The target is glycerol dehydratase from Clostridium.

Target sequence: MIKDYNHPSIFVYCSLGINEVDIEEILWGIEEEGIPFILKNKDLNDAKELANLAANDSKLSVGIGVNSKGDVSLTINKLKEEEPLFFINLEEGNTCLRSLGANGARLVKGMPLKNI

Starting nanobody, numbered sequentially along its chain: QGQLVESGGGLVQPGGSLRLSCADAGSGFSTAILAWYRQAPGKERELVARILGEDNTYYADFVKGRFTISRDNAKSTLYLQMNSLKPEDTAMYYCARIDYRGGGWYEYWGQGTRVTVSA

Modelled complex:
């Protein structure tokens, strides 16, 4: 049986020290929309840089970056690094975080976006 | 697909108003990322406003509540209502559409409509 390691996924890049539990609402938001994600830690601490790198590595060209200050950036590979589609902070609450994750998937699916 | 046509530009006095329109002949308008950009002579193109879906809007800092981006999905038309116009708003204004298709993100631009704000 051949595993499909190249399933198109949204990439989520986090600074060192960010735990999966800190961002789980974002991840659940992506998962509930039926799009897979790849989560990696990187030795970078700029959320917009992390998101841009993630978008460029993603076959869906959608990236989310989370830095150690809890900044969250969501972008696609067609936008300037400094002008992401969404920029929020982990402190904005679970509804906002869940919606951000879901919106990453909905952009690819062509579905109506949730308000943030 | 991806043909965008701007209209509504013109000459206006400071403090005046204009409404820009961008007609989109392509499919999938209602779920696309839509934006207005502007470019003044000798300057780089800059984002003015962006709309995602019905209510997810972004405005550049220089807008300061003077402009409103909106869309009419039935007419496949993007709008920019510009109020309290200033001479520094003088530029060519472009609508842009970005959407996901064929395994990638594609960006489409109109030819632009000129806005001139002068006393």
């Amino acid at each position: 049986m051949i595993k499909d390691y190249n399933h198109p996924s949204i990439f989520v890049y986090c600074s060192l020290g960010i735990n999966e539990v800190d961002i789980e609402e974002i991840l659940w938001g992506i998962e509930e929309e039926g799009i897979p994600f790849i989560l990696k830690n990187k030795d970078l601490n700029d959320a917009k840089e992390l998101a841009n790198l993630a978008a460029n590595d993603s076959k869906l060209s959608v990236g989310i970056g989370v830095n150690s200050k809890g900044d969250v950036s969501l972008t696609i590979n067609k936008l300037k690094e400094e002008e992401p589609l969404f920029f929020i902070n982990l402190e904005e609450g679970n509804t906002c975080l869940r919606s951000l994750g879901a919106n990453g998937a909905r952009l690819v699916k062509g579905m109506p976006l949730k308000n943030i | 697909q991806g043909q965008l046509v701007e209209s509504g530009g013109g000459l206006v006095q400071p403090g005046g108003s204009l409404r820009l329109s961008c007609a989109d002949a392509g499919s999938g308008f209602s779920t696309a990322i839509l934006a207005w950009y502007r470019q003044a002579p000798g300057k780089e193109r800059e984002l003015v406003a962006r709309i995602l879906g019905e209510d997810n809007t972004y405005y550049a800092d220089f807008v300061k509540g003077r402009f409103t981006i909106s869309r009419d999905n039935a007419k496949s038309t993007l709008y920019l209502q510009m109020n309290s116009l200033k001479p520094e708003d003088t530029a060519m204004y472009y609508c842009a559409r970005i959407d996901y298709r064929g395994g990638g993100w594609y960006e489409y631009w109109g030819q632009g409509t000129r806005v001139t704000v002068s006393a």

All structures and outcomes here come from a structural model and, though plausible, have not been checked by experiment.

## Variant 1: Position 55

What happens when p.Asp55Ile puts a hydrophobic side chain in place of an acid in the binder's CDR2?

Prediction: The variant performs on a par with the starting design, which remains the template for further changes. Asp55 only grazes target Asn115, whereas isoleucine rests against it. A nonpolar group probably gains little from meeting this polar loop residue.

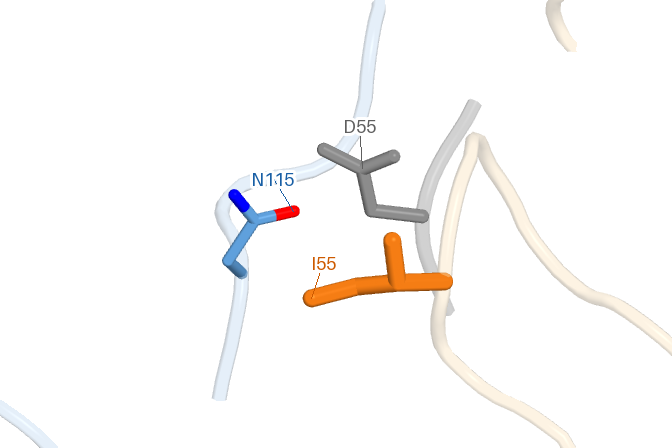
The change p.Asp55Ile beside target Asn115, with the old side chain in gray, the new one in orange and the target in blue. In every panel, a dashed line is a polar contact in that particular model; the discussion ignores those that don't recur across predictions.

## Variant 2: Position 105

How does the binder respond to p.Trp105Pro in CDR3?

Prediction: It underperforms the template in silico by a wide margin. Trp105 lies against target Val62, Ile76, Lys78 and Leu107 and hydrogen-bonds to the backbone of Leu60. With proline, the binder cannot be placed reliably. Proline has neither the broad ring nor its hydrogen-bond donor, and it may also distort the loop.

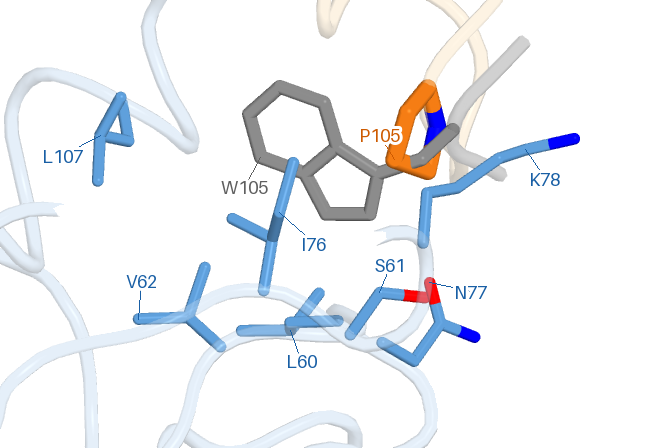
The change p.Trp105Pro among target Leu60, Val62, Ile76, Lys78 and Leu107.

## Variant 3: Position 56

What comes of exchanging one small polar CDR2 residue for another, with p.Asn56Thr?

Prediction: Variant and template are about level, and the template stays. Threonine keeps the contact with target Phe86 but loses asparagine's hydrogen bond to the backbone of target Lys114. Elsewhere, binder Thr31 gains a hydrogen bond to the backbone of target Gly110, and binder Arg50 loses contact with target Leu85. These shifts may offset one another.

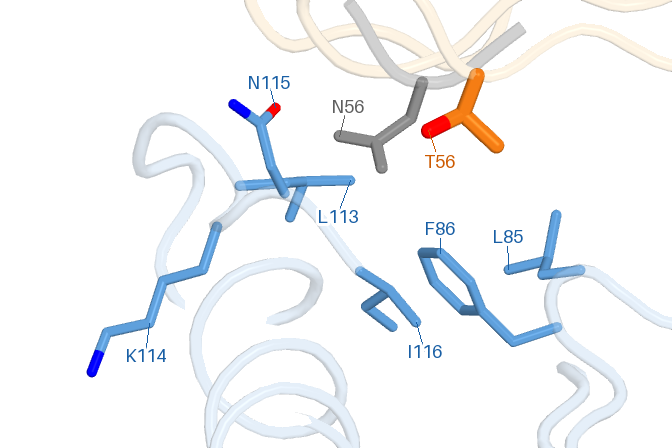
The change p.Asn56Thr near target Leu85, Phe86 and Lys114.

## Variant 4: Position 105

Suppose the CDR3 tryptophan becomes aliphatic, through p.Trp105Leu. What follows?

Prediction: In silico, the variant underperforms the template. Leucine touches target Ser61, Ile76 and Lys78, but gives up Val62, Leu107 and the hydrogen bond to Leu60. Binder Ile33 also parts from target Leu107. Hydrophobicity alone seems insufficient here without the reach and ring NH of tryptophan.

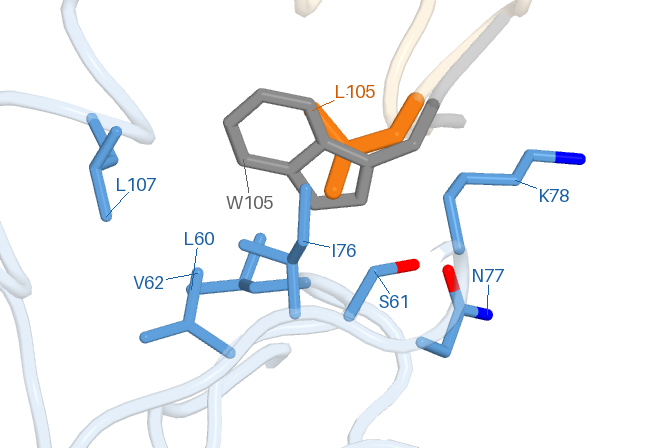
The change p.Trp105Leu with target Leu60, Ser61, Val62, Ile76, Lys78 and Leu107.

## Variant 5: Position 50

What does a charge reversal in CDR2, p.Arg50Glu, do?

Prediction: This variant heavily underperforms the template in silico. Arg50 lies along target Leu79 and Leu85 and hydrogen-bonds to the backbone of Pro84, while the glutamate variant finds no dependable pose. Glutamate cannot donate that bond, and nearby target Glu83 may repel it.

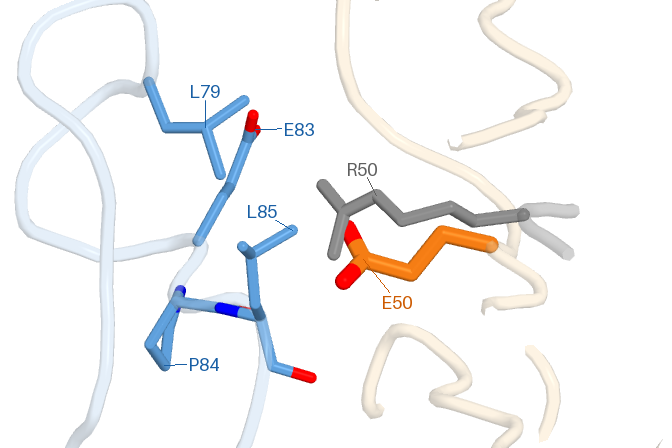
The change p.Arg50Glu beside target Leu79, Glu83, Pro84 and Leu85.

## Variant 6: Position 100

The change p.Tyr100Thr keeps a hydroxyl in CDR3 and removes a ring. How does it fare?

Prediction: It underperforms the template severely in silico. Tyr100 sits against target Leu60 and Val108, whereas threonine merely brushes Leu107 and Gly110. Binder Ile33 also loses target Leu107, and binder Trp105 loses its hydrogen bond to target Leu60. The ring probably both covers hydrophobic surface and steadies its neighbours.

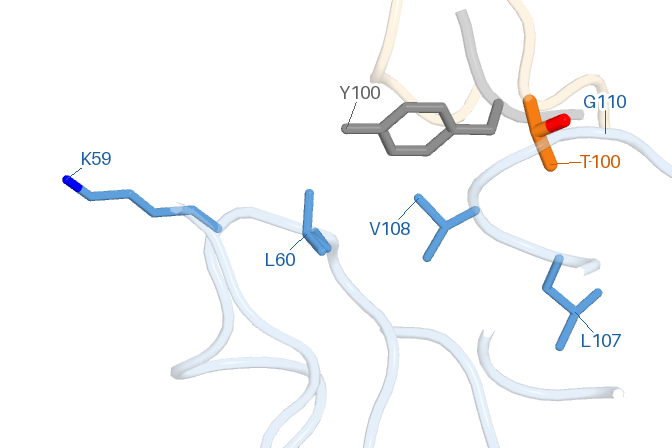
The change p.Tyr100Thr with target Leu60, Leu107, Val108 and Gly110.

## Variant 7: Position 56

What if the CDR2 asparagine turns nonpolar, with p.Asn56Ile?

Prediction: The variant roughly matches the template and is not adopted. Isoleucine still meets target Phe86, and the hydrogen bond to target Lys114 disappears. Since threonine also drops that bond without evident cost, it appears to contribute little.

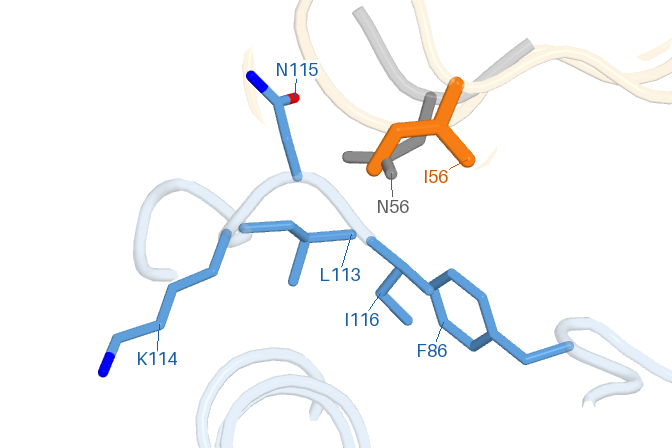
The change p.Asn56Ile near target Phe86, Leu113 and Lys114.

## Variant 8: Position 52

How is an aromatic ring received in CDR2, through p.Leu52Tyr?

Prediction: The template outperforms this variant in silico. Leu52 touches target Leu85, Phe86 and Leu113; tyrosine keeps only the last and adds Leu107. Binder Tyr58 picks up target Glu83, while binder Arg50 loses target Leu85. The rearrangement suggests that the ring is too bulky to fit without shifting the interface.

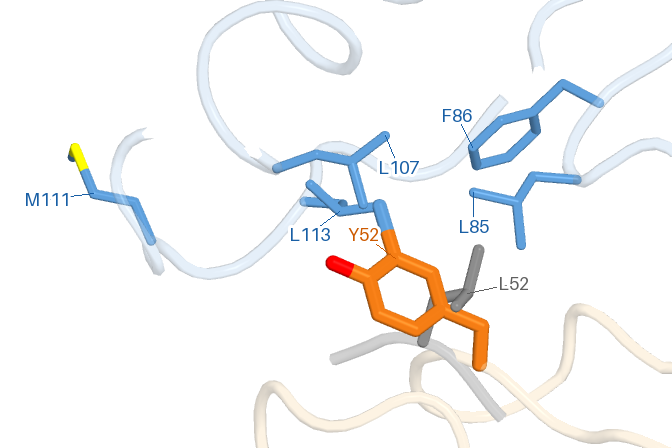
The change p.Leu52Tyr among target Leu85, Phe86, Leu107 and Leu113.

## Variant 9: Position 33

And what of a tyrosine in CDR1, with p.Ile33Tyr?

Prediction: The variant greatly underperforms the template in silico. Ile33 nestles against target Leu85 and Leu107, an aliphatic side chain matched to aliphatic partners. With tyrosine, no trustworthy complex emerges, perhaps because a long, rigid ring with a polar tip has no room there.

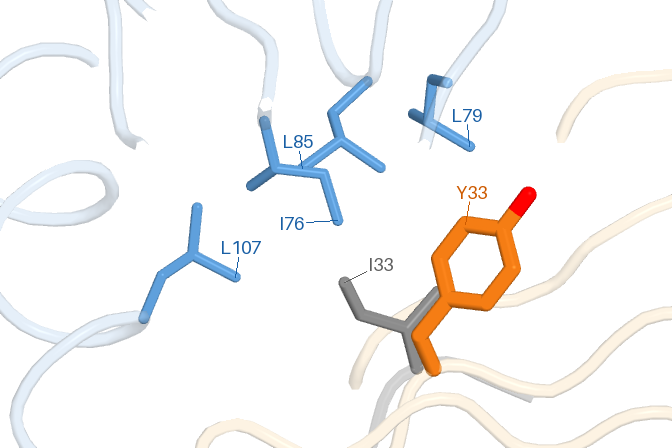
The change p.Ile33Tyr with target Ile76, Leu79, Leu85 and Leu107.

## Variant 10: Positions 98 and 100

What results when CDR3 takes p.Ile98Tyr and p.Tyr100Phe together?

Prediction: The pair outperforms the template in silico, and both changes are carried forward. Ile98 scarcely reaches target Ile76, Lys78 and Leu79, whereas tyrosine settles against them. Phe100 preserves the contacts with target Leu60 and Val108, so these do not require a hydroxyl. Binder Trp105 also gains a hydrogen bond to the backbone of target Ser61. Better filling at position 98 is a plausible cause, but neither change is tested alone, so neither can take the credit.

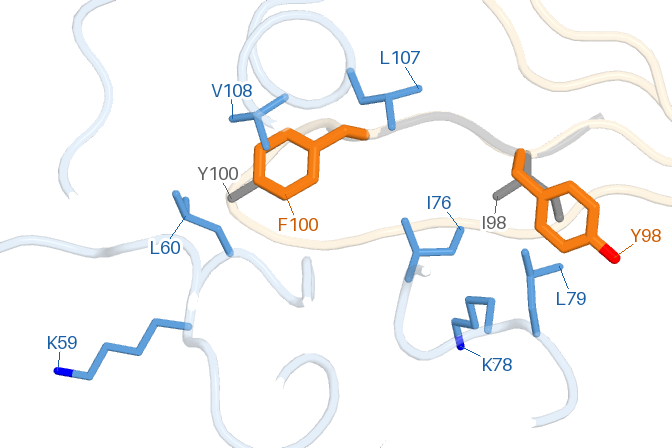
The changes p.Ile98Tyr and p.Tyr100Phe with target Leu60, Ile76, Lys78, Leu79 and Val108.

## Variant 11: Position 31

Does it matter if CDR1 loses a hydroxyl, through p.Thr31Ile?

Prediction: Performance is essentially unchanged, and the template keeps threonine. Thr31 touches target Gly110, Met111 and Pro112 and hydrogen-bonds to the Gly110 backbone. Isoleucine retains just a contact with Gly110, without the bond. The contacts do not explain why this loss is tolerated.

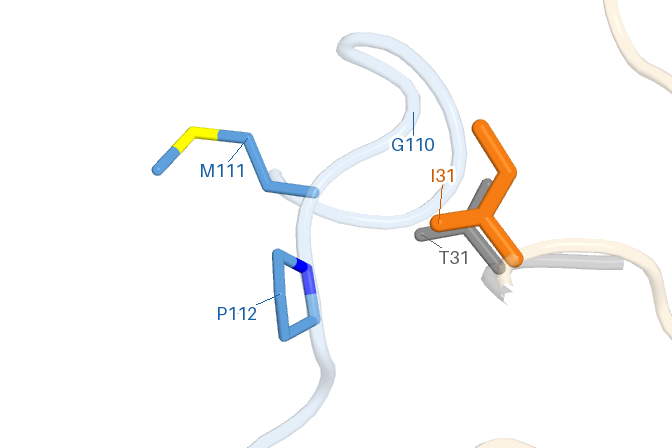
The change p.Thr31Ile beside target Gly110, Met111 and Pro112.

## Variant 12: Position 33

What does the largest aromatic side chain do in CDR1, with p.Ile33Trp?

Prediction: In silico, the template outperforms it by far. Isoleucine's fit against target Leu85 and Leu107 gives way to an uncertain placement of the whole binder. Tryptophan is largely hydrophobic, so, taken with the tyrosine result, this points to size and shape as the obstacle.

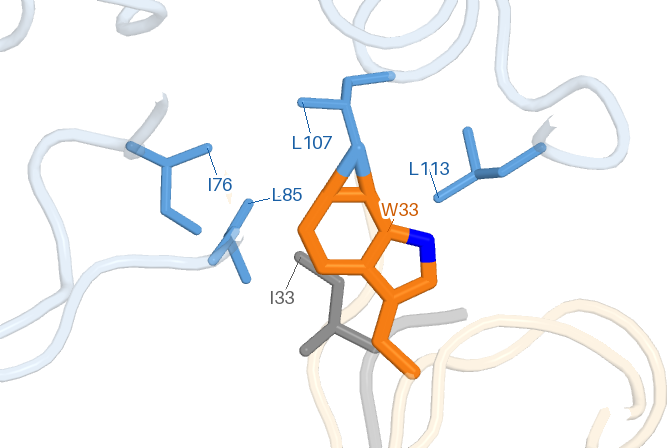
The change p.Ile33Trp among target Ile76, Leu85, Leu107 and Leu113.

## Variant 13: Position 33

How does a flexible, charged side chain fare at the same site, with p.Ile33Arg?

Prediction: It too sharply underperforms the template in silico, and the model settles on no reliable pose. Arginine can bend, but it is long and would bring a charge to where isoleucine meets target Leu85 and Leu107. Burying that charge among leucines is probably costly.

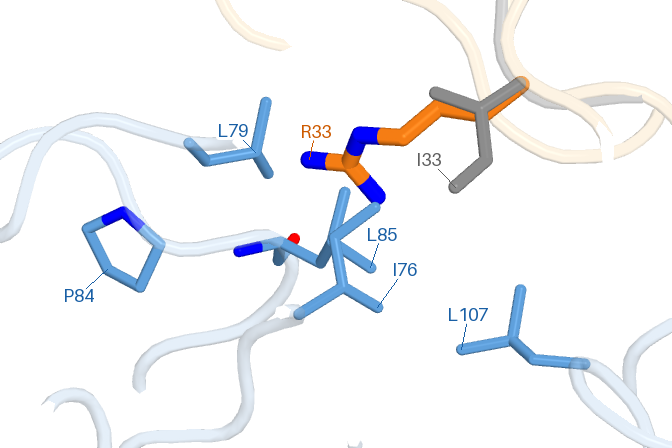
The change p.Ile33Arg, overlaid on the template's pose, with target Ile76, Leu79, Leu85 and Leu107.

## Variant 14: Positions 50 and 55

What happens when p.Arg50Thr and p.Asp55Asn remove opposite charges from CDR2?

Prediction: The variant underperforms the template in silico, and the gap is large. In the template, Arg50 hydrogen-bonds to the backbones of target Glu83 and Pro84 and touches Leu85; threonine makes no lasting contact. Asn55 skims target Asn115 just as aspartate does.

Elsewhere, the backbone of binder Leu47 gains a hydrogen bond to target Glu83, and binder Leu52 and Tyr58 reach target Leu107 and Pro84, respectively. These gains evidently do not compensate. The contacts suggest that losing arginine is the cause, although the two changes are not separated.

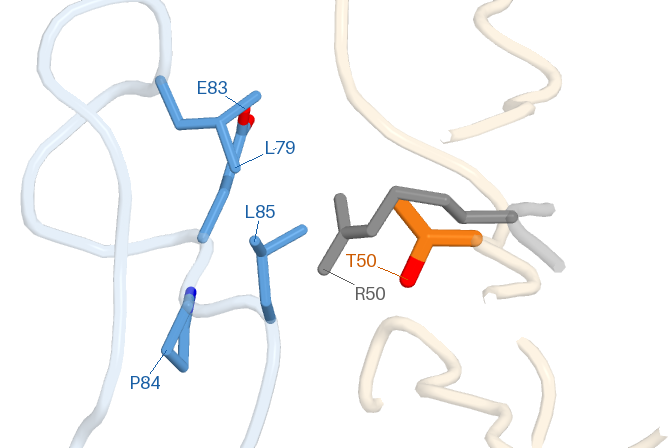
The change p.Arg50Thr near target Leu79, Glu83, Pro84 and Leu85.

## Variant 15: Position 52

What is the effect of shortening a CDR2 side chain by one carbon, with p.Leu52Val?

Prediction: This variant outperforms the template in silico and replaces it. Leucine touches target Leu85, Phe86 and Leu113, while valine here keeps only Leu113, so the contacts alone do not explain the gain. Given that tyrosine does worse, a smaller side chain may relieve crowding.

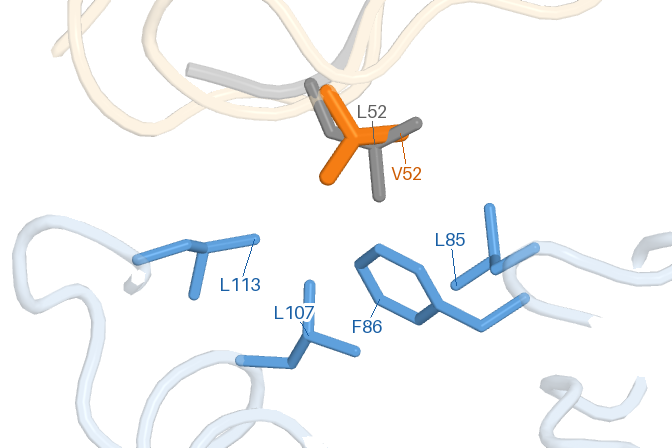
The change p.Leu52Val with target Leu85, Phe86, Leu107 and Leu113.

## Variant 16: Position 50

What if a purely hydrophobic residue replaces the CDR2 arginine, through p.Arg50Leu?

Prediction: The variant drastically underperforms the template in silico, with no convincing pose on the target. Leucine could in principle meet target Leu85, but its side chain cannot supply arginine's hydrogen bonds to the backbones of Glu83 and Pro84. Together with glutamate and threonine, it suggests that this site needs both length and hydrogen-bond donors.

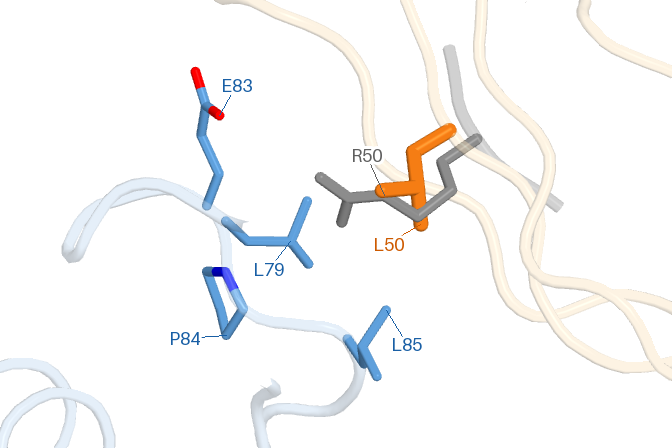
The change p.Arg50Leu beside target Leu79, Glu83, Pro84 and Leu85.

## Variant 17: Position 106

What does p.Tyr106Asn, which trades a CDR3 ring for a small amide, bring about?

Prediction: The variant outperforms the template in silico, and the change is kept. Neither tyrosine nor asparagine touches the target consistently, so direct contacts offer no explanation. An effect on the shape of the loop around neighbouring binder Trp105 is possible, but speculative.

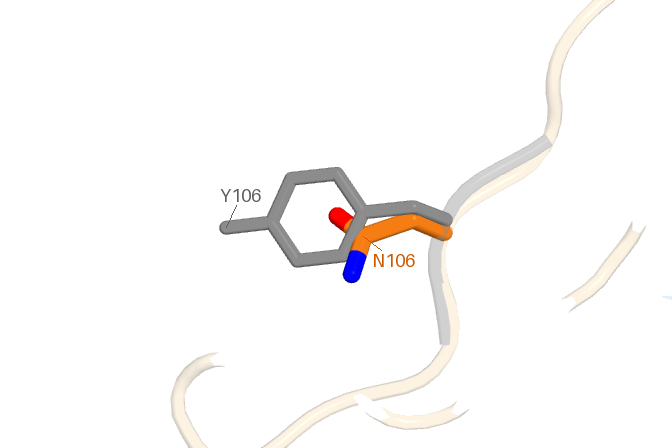
The change p.Tyr106Asn, with no target residue near enough to be drawn.

## What this target wants

The best design is variant 17, which carries p.Leu52Val, p.Ile98Tyr, p.Tyr100Phe and p.Tyr106Asn. It far outperforms the starting nanobody in silico, and its interface is predicted with confidence.

Final sequence: QGQLVESGGGLVQPGGSLRLSCADAGSGFSTAILAWYRQAPGKERELVARIVGEDNTYYADFVKGRFTISRDNAKSTLYLQMNSLKPEDTAMYYCARYDFRGGGWNEYWGQGTRVTVSA

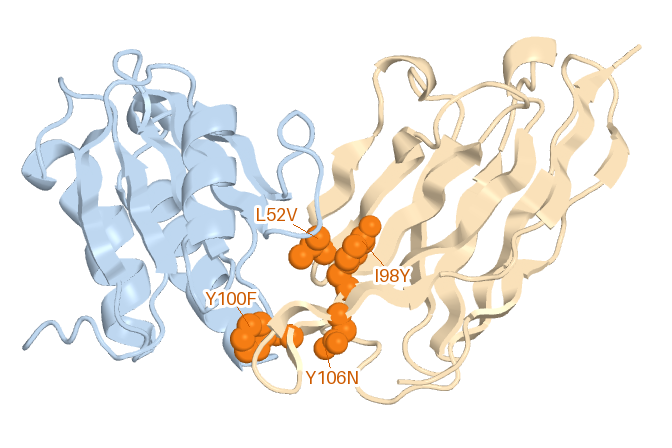
The whole final complex, with the target in pale blue, the binder in pale orange and the side chains that differ from the start as orange spheres.

The predictions favor a binder that covers the target's hydrophobic side chains and hydrogen-bonds to its loop backbones. In CDR3, that means aromatic rings. Binder Trp105 spans target Val62, Ile76, Lys78 and Leu107 and bonds to the backbone of Leu60. A ring at binder position 100 covers target Leu60 and Val108, and Phe100 is favored jointly with binder Tyr98, which reaches target Lys78 and Leu79. In CDR2, Arg50 supplies a long donor for the backbones of target Glu83 and Pro84.

Other sites favor compact, branched hydrophobic residues: binder Ile33 against target Leu85 and Leu107, and binder Val52 against target Leu113 and, in the final model, Phe86. Binder positions 31, 55 and 56 tolerate the single changes tried, while position 106 prefers asparagine to tyrosine despite making no stable contact.

The predictions argue against bulky or charged residues at binder position 33, a tyrosine ring at 52, smaller nonaromatic residues at 100 or 105, and giving up arginine at 50.